# Mutating a nanobody against a DUF5615 protein

The target is a DUF5615 domain-containing protein from the Terrabacteria group, possibly just one domain of it.

Target sequence: MNFLVDENMPRNLAAAIVELGFSAEDVRDIGLRGRPDTEVMEAATKNDAIIITRDRGLADPRGWSEDFTAGAIFVNLPSDTPAKTVNDKVLDLIANRLPESLLGAVTNLEPRRAISRPIRRKSK

Starting nanobody: EVQLVESGGGLVQTGDSLRLSCAASGSLDKYPASAWFRQAPGKQRELVARVAKSGSTYYADFAKVRFTISRDTAKQTVYLQMSSLRPEDTAVYYCAVESQRNSYWGQGTQVTVSS

Modelled complex:
């Protein structure tokens, strides 16, 4: 699985995902810091990458281009959650999931649960 | 297309050890990760352990102390060493490999732990 980590996530999350044996990039490392959501979506589409973000708008499939099918993890944790706890919960989620359960879905990561909902596919 | 064949399951007693094997028909190096899952009757399938191509391992909480995942690239085989088995470990154990978008599964091997 490939991941694209948004700038509202802890700085070391992408490296920690790579240590689990996945591919991950942080938007800050690929020249996308402060860039519009459309450019983040373009990068995610190019790499077939699941977006990890705290931004509800970026995780909303109604705003996605038709070409983006990888999905998103919406990190719905309290704003005062320590960075280590944020990383631990994200890493635990992705380590315990198969590609089929995260790809093509929006996953809402809450403090005590994570719920994945498949993206409704558009007609050809 | 990889094929996976699990073996080594059976009926054992509480406290016993058991080693599961998963033979792959092709190179495991094509896949970022290999894993063991289990499914008890009426329950959802759950991760037991994952081993990445890099050699990094991850374990579910129930497995962290008692189970060890490994792979032998010369034999194209993934192992699950289980120790201190409990009746709660009774399940069908599935080997899987993971690609970018898909996972590929064996048929499973039954492990039954009697008290």
């Amino acid at each position: 699985m490939n991941f694209l980590v948004d700038e509202n996530m802890p700085r070391n999350l992408a490296a920690a995902i790579v240590e689990l044996g996945f591919s991950a990039e942080d938007v800050r490392d690929i020249g996308l810091r402060g860039r519009p959501d459309t450019e983040v979506m373009e990068a995610a589409t190019k790499n077939d990458a699941i977006i990890i973000t705290r931004d509800r708008g970026l995780a909303d499939p109604r705003g996605w281009s038709e070409d983006f099918t990888a999905g998103a993890i919406f990190v719905n944790l309290p704003s005062d959650t320590p960075a280590k706890t944020v990383n631990d919960k994200v890493l635990d989620l992705i380590a315990n999931r198969l590609p089929e359960s995260l790809l093509g879905a929006v996953t809402n990561l809450e403090p005590r649960r994570a719920i994945s909902r498949p993206i409704r596919r558009k007609s050809k | 297309e990889v094929q996976l064949v699990e073996s080594g399951g059976g009926l054992v007693q509480t406290g016993d050890s058991l080693r599961l094997s998963c033979a792959a028909s092709g190179s495991l190096d094509k896949y970022p990760a290999s894993a063991w899952f289990r499914q008890a009757p009426g329950k959802q399938r759950e991760l037991v352990a994952r081993v990445a191509k890099s050699g990094s391992t991850y374990y579910a909480d129930f497995a962290k102390v008692r189970f060890t995942i490994s792979r032998d690239t010369a034999k194209q085989t993934v192992y699950l060493q289980m120790s201190s088995l409990r009746p709660e470990d009774t399940a069908v154990y599935y080997c899987a490999v993971e690609s970018q978008r898909n996972s590929y599964w064996g048929q499973g091997t039954q492990v039954t732990v009697s008290s």

The target site combines a hydrophobic patch (L20, F22, A95, L98, P99, L103) with the N-terminus and acidic residues (E19, D48, D92, E100). The starting nanobody met it with CDR2, CDR3 and framework residues F37 and W105. Numbering is sequential along each chain, not by an antibody scheme.

All structures and binding effects here were computed, and none was measured. Each variant was compared with the parent sequence, the best design up to that point.

## R50Y, S56K and Q100V

The predicted effect of these mutations on binding was strongly negative. In the parent, binder R50 packed on target F22 and A95 and hydrogen-bonded to the A95 backbone, while S56 grazed target E19. Binder Q100 hydrogen-bonded to the backbone of target N2 and D48, which a valine side chain cannot do. The variant had no reliable pose, leaving its contacts unknown.

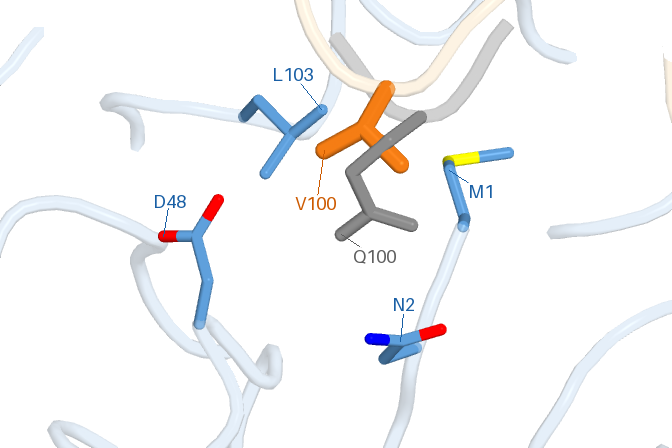
Q100V overlaid on the parent's pose near target M1, N2 and D48, with the old side chain gray, the new one orange and target residues blue. Throughout, dashed lines are the polar contacts of just the one model drawn; a bond that most other predictions lack is treated as absent in the text.

## R50H and Q100E

This pair was predicted to weaken binding greatly, and the nanobody could not be placed with confidence. Histidine lacks arginine's reach, and glutamate cannot donate glutamine's hydrogen bonds and would bring negative charge near target D48. Either could be responsible.

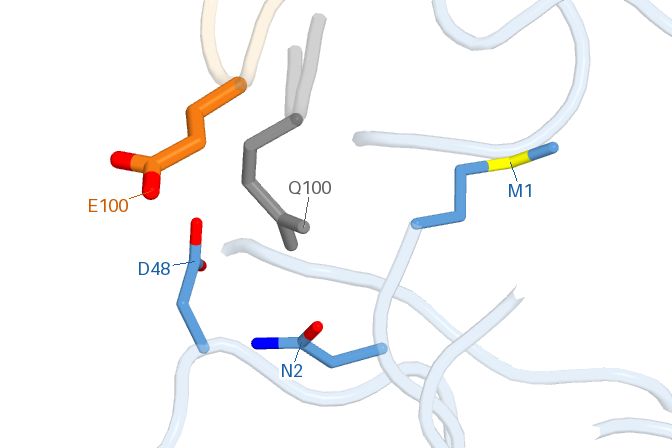
Q100E overlaid on the parent's pose beside target M1, N2 and D48.

## S56R, Y58V and Q100M

Together these were a large predicted loss for binding, with no dependable pose. Valine removed the binder's Y58 ring from target L20 and A95, methionine removed Q100's amide, and arginine added bulk near target E19. Their effects could not be separated.

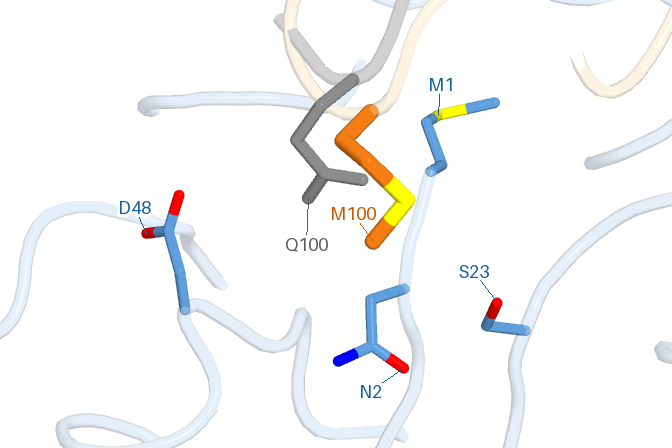
Q100M with target M1, N2, S23 and D48.

## S56F and S103K

For predicted binding, this combination was very harmful, and the pose was uncertain. Binder S103, in CDR3, had hydrogen-bonded to target E100 through both backbone and side chain. Lysine suits glutamate in charge but may not have fitted that close arrangement. The phenylalanine in CDR2 could also be to blame.

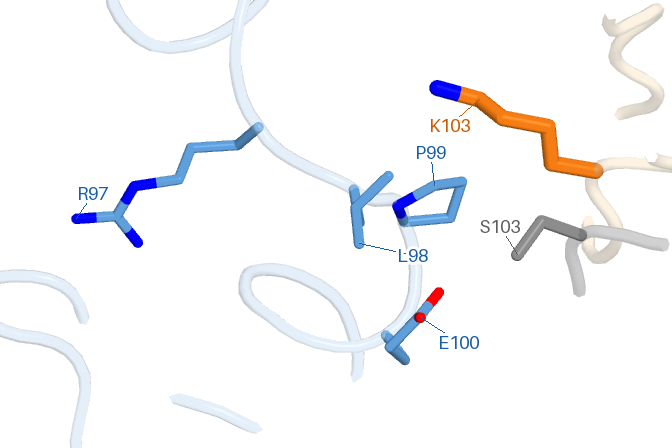
S103K alongside target R97 through E100.

## R50L and Y58F

The modelled effect on binding was sharply negative, and no convincing pose emerged. Both CDR2 mutations removed polar groups facing target L20, F22 and A95. Leucine cannot make R50's hydrogen bond to the target backbone, which may have mattered more than added hydrophobicity.

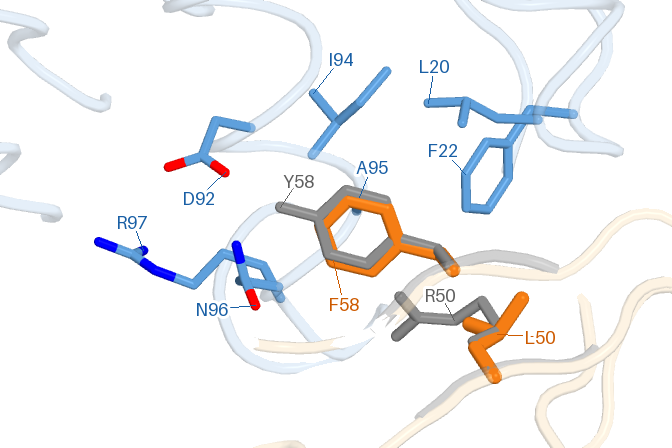
R50L and Y58F overlaid on the parent's pose near target L20, F22 and A95.

## P32I

P32I strengthened predicted binding. The CDR1 proline had only brushed target G21, whereas isoleucine packed on target F22, suggesting that a longer side chain helps reach the hydrophobic patch.

Other contacts shifted too. Binder R50 moved its hydrogen bond from the backbone of target A95 to that of L20, binder Q100 traded its bond to target D48 for one to M1, and binder R101 lost a bond to target T69. This variant became the parent sequence.

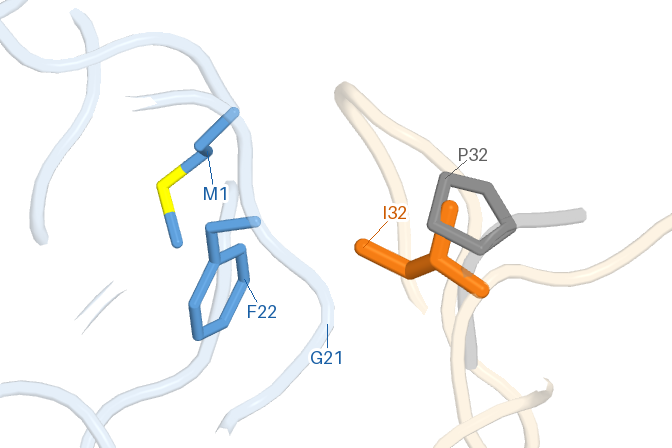
P32I next to target M1, G21 and F22.

## S54G

S54G was a predicted loss for binding, so the serine stayed. It had touched target E19 only lightly, and glycine made no lasting contact. So small a change explains little, though glycine may have loosened CDR2.

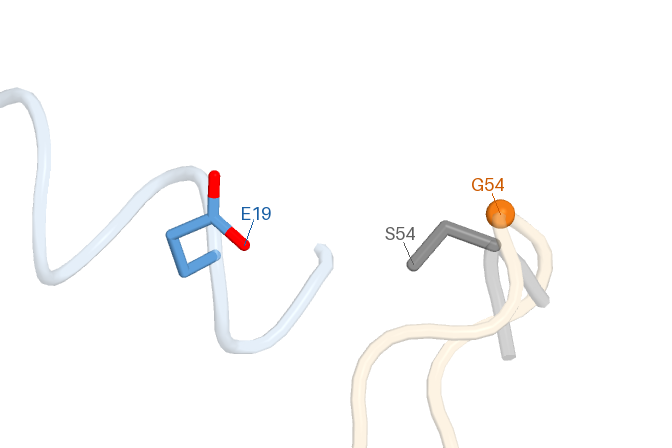
S54G and target E19.

## N102R and S103R

For modelled binding, this CDR3 pair was beneficial. Binder R103 gave up serine's bonds to target E100, but hydrogen-bonded to the backbone of target A95, N96 and R97 and packed on L98 and P99. Arginine's branched tip is well suited to engaging several carbonyls at once.

Binder R102, like the asparagine before it, only skimmed target P99 and E100. The contacts point to R103, though neither mutation was tested alone. Both were carried forward.

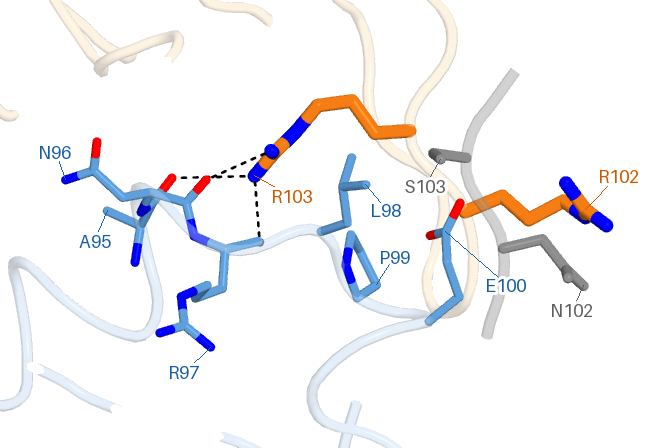
S103R and N102R beside target A95 through E100.

## I32E, E98I and R103S

The computed effect of these three on binding was positive. Binder E32 still packed on target F22 and added a hydrogen bond to the backbone of target M1. At binder position 98, glutamate had barely reached target F22, while isoleucine packed on target L98 and P99, plausibly a better match for that nonpolar surface. The restored S103 exchanged arginine's contacts for its earlier bonds to target E100.

Elsewhere, binder F37 regained packing on target L98, and S56 went from packing on target E19 to bonding with its backbone. Binder L47 lost a bond to target N96, and R50 its packing on target L20. All three mutations entered the parent sequence, with the credit undivided.

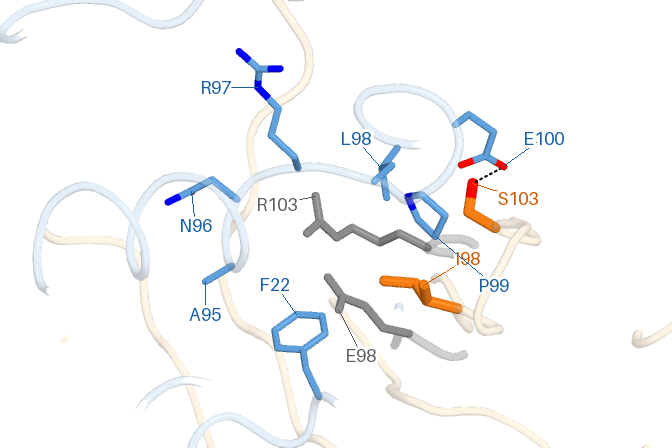
R103S and E98I with target F22 and A95 through E100.

## K53R and S56T

These CDR2 mutations were predicted to strengthen binding. Binder T56 kept serine's hydrogen bond to the target E19 backbone and added packing on target L20, presumably through its extra methyl group. Neither lysine nor arginine at binder position 53 held a steady contact, making T56 the likelier contributor. Both were kept.

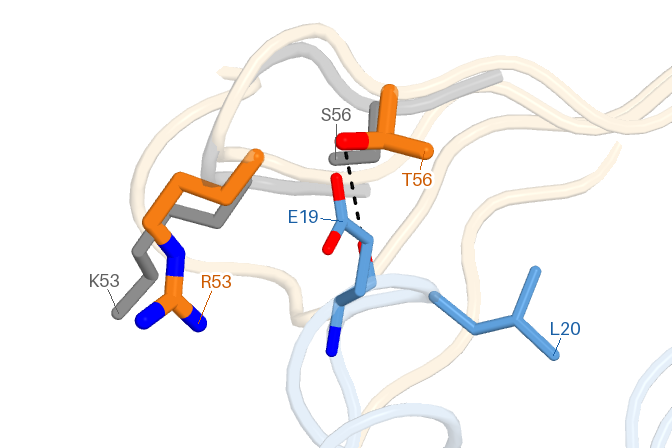
S56T and K53R with target E19 and L20.

## R50G and S54G

This pair was a major loss for predicted binding, leaving no trustworthy pose. Glycine removed the binder side chain that bonded to the target L20 backbone and packed on F22. Binder S54 had no stable contact in this parent, but S54G had already been unfavorable alone, so both may have contributed.

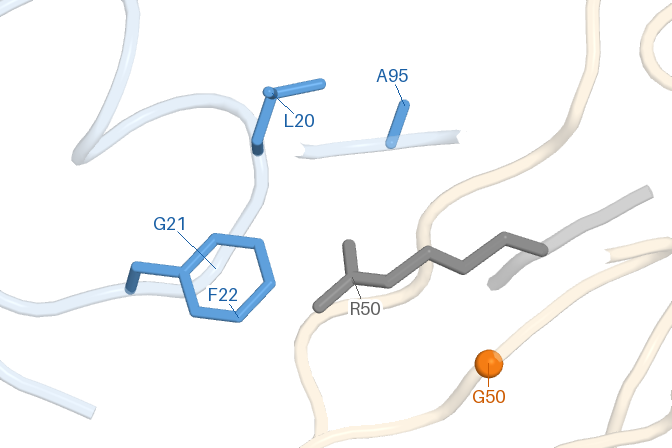
R50G facing target L20, G21, F22 and A95.

## E32S and S103V

For computed binding, these mutations were severely harmful, and the pose could not be settled. Serine at binder position 32 was probably too short to reach target M1 and F22. Valine at binder position 103 lacked the hydroxyl that had bonded to target E100.

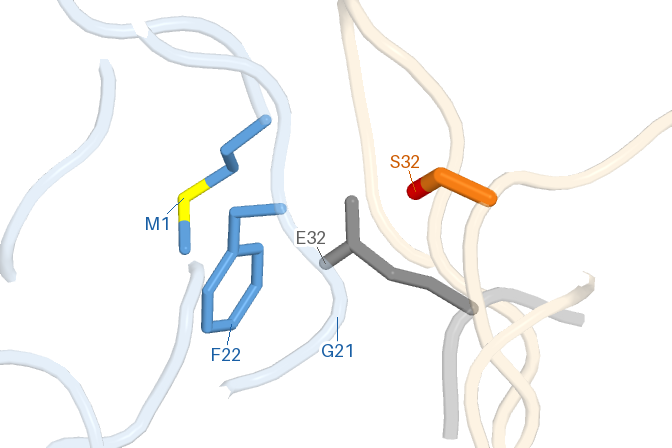
E32S near target M1, G21 and F22.

## R102K

The predicted effect of R102K on binding was roughly neutral. Both positively charged side chains made only glancing contact with target P99 and E100, consistent with a peripheral position. The parent kept its arginine.

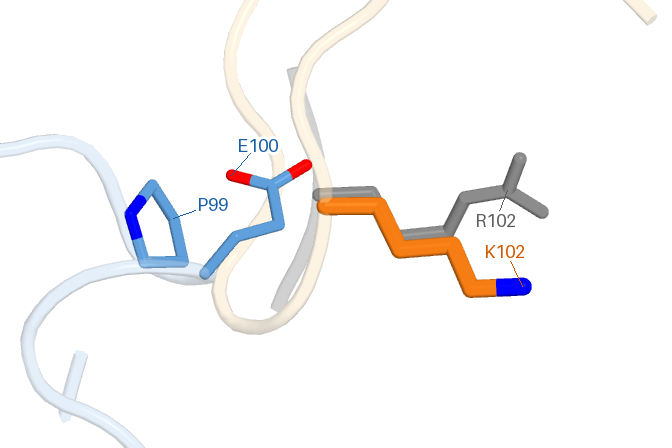
R102K beside target P99 and E100.

## R50Y, T56V and R101K

This trio weakened modelled binding substantially. Binder Y50 still bonded to the target L20 backbone, but packed on L20 and A95 instead of F22. Binder V56, lacking a hydroxyl, packed on target E19 and lost threonine's hydrogen bond and its contact with L20. Binder K101 kept arginine's packing on target L103 but not its salt bridge with target D48.

Binder E32 also came off target F22, and Y58 lost a bond to target N96. New contacts from binder L47 to target A95 and N96, and from binder I98 to target F22, apparently did not compensate.

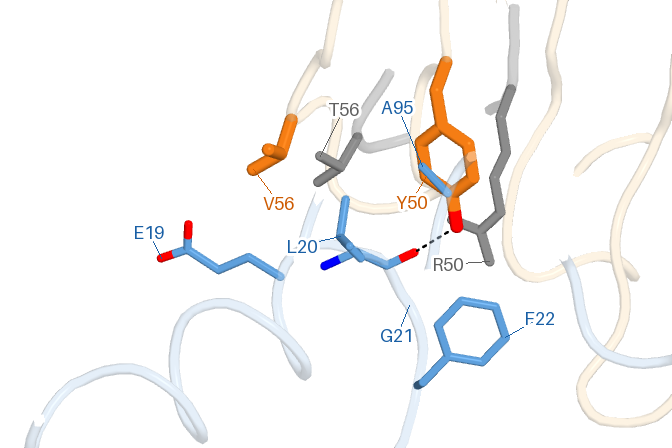
R50Y and T56V with target E19, L20, F22 and A95.

## Y58R and I98L

These were a heavy predicted loss for binding. Binder Y58 had packed on target L20, D92 and A95 and hydrogen-bonded to D92 and N96. Arginine replaced all of that with a salt bridge to D92. Leucine at binder position 98 hardly reached target L98 and P99, where isoleucine had packed. Lost packing at both positions probably outweighed the new charge pair.

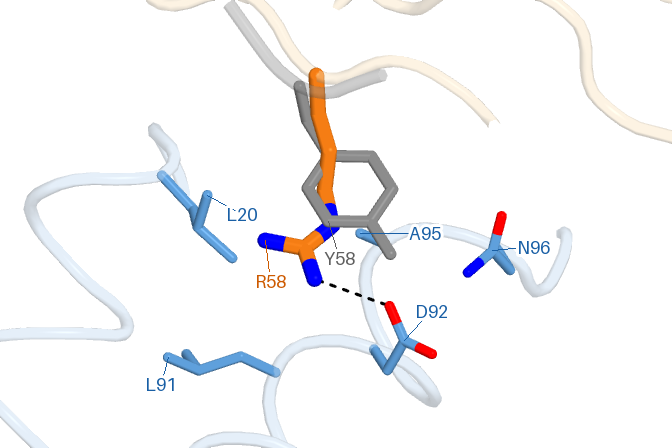
Y58R among target L20, D92, A95 and N96.

## S103Y

For predicted binding, S103Y alone was very harmful, and no credible pose remained. Tyrosine has a hydroxyl, but holds it at the end of a rigid ring. It probably could neither reproduce serine's close bonds to target E100 nor bend along the target backbone as arginine had.

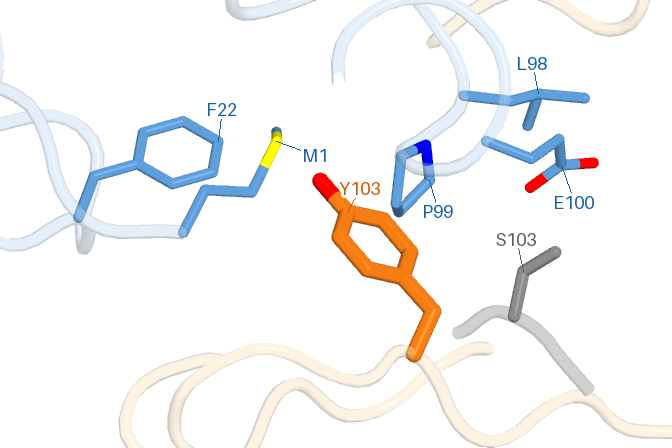
S103Y with target M1, F22, L98, P99 and E100.

## The best design

The best design came from the K53R and S56T variant and differed from the start by P32E, K53R, S56T, E98I and N102R. Its predicted binding was far better than the starting nanobody's, and its interface was modelled with confidence.

Best sequence: EVQLVESGGGLVQTGDSLRLSCAASGSLDKYEASAWFRQAPGKQRELVARVARSGTTYYADFAKVRFTISRDTAKQTVYLQMSSLRPEDTAVYYCAVISQRRSYWGQGTQVTVSS

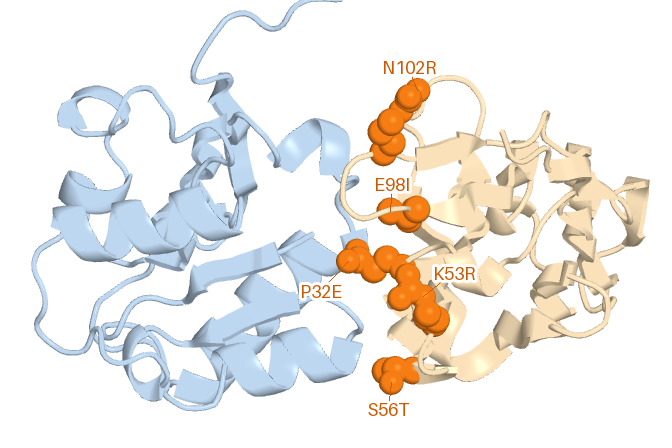
The final complex, with the target pale blue, the nanobody pale orange and side chains that differ from the start as orange spheres.

## What this target wants from a binder

The predictions favor covering the target's hydrophobic patch while hydrogen-bonding to the backbone around it. Binder F37, I98 and W105 supplied nonpolar packing on target L98. Position 32 did best with a side chain long enough to reach target F22, with glutamate also bonding to M1.

In CDR2, the models favor side chains that both pack and hydrogen-bond: R50 at target L20 and F22, T56 at target E19 and L20, and Y58 at target D92, A95 and N96. In CDR3, they favor R101 paired with target D48, and S103 bonded to target E100, with arginine a workable alternative at 103. Binder position 102 accepted arginine or lysine.

The clearest things to avoid are tyrosine at binder position 103 and glycine at 54. Every variant replacing binder R50, Y58 or Q100 was also predicted to bind far worse, though each carried other mutations, so those warnings are less certain.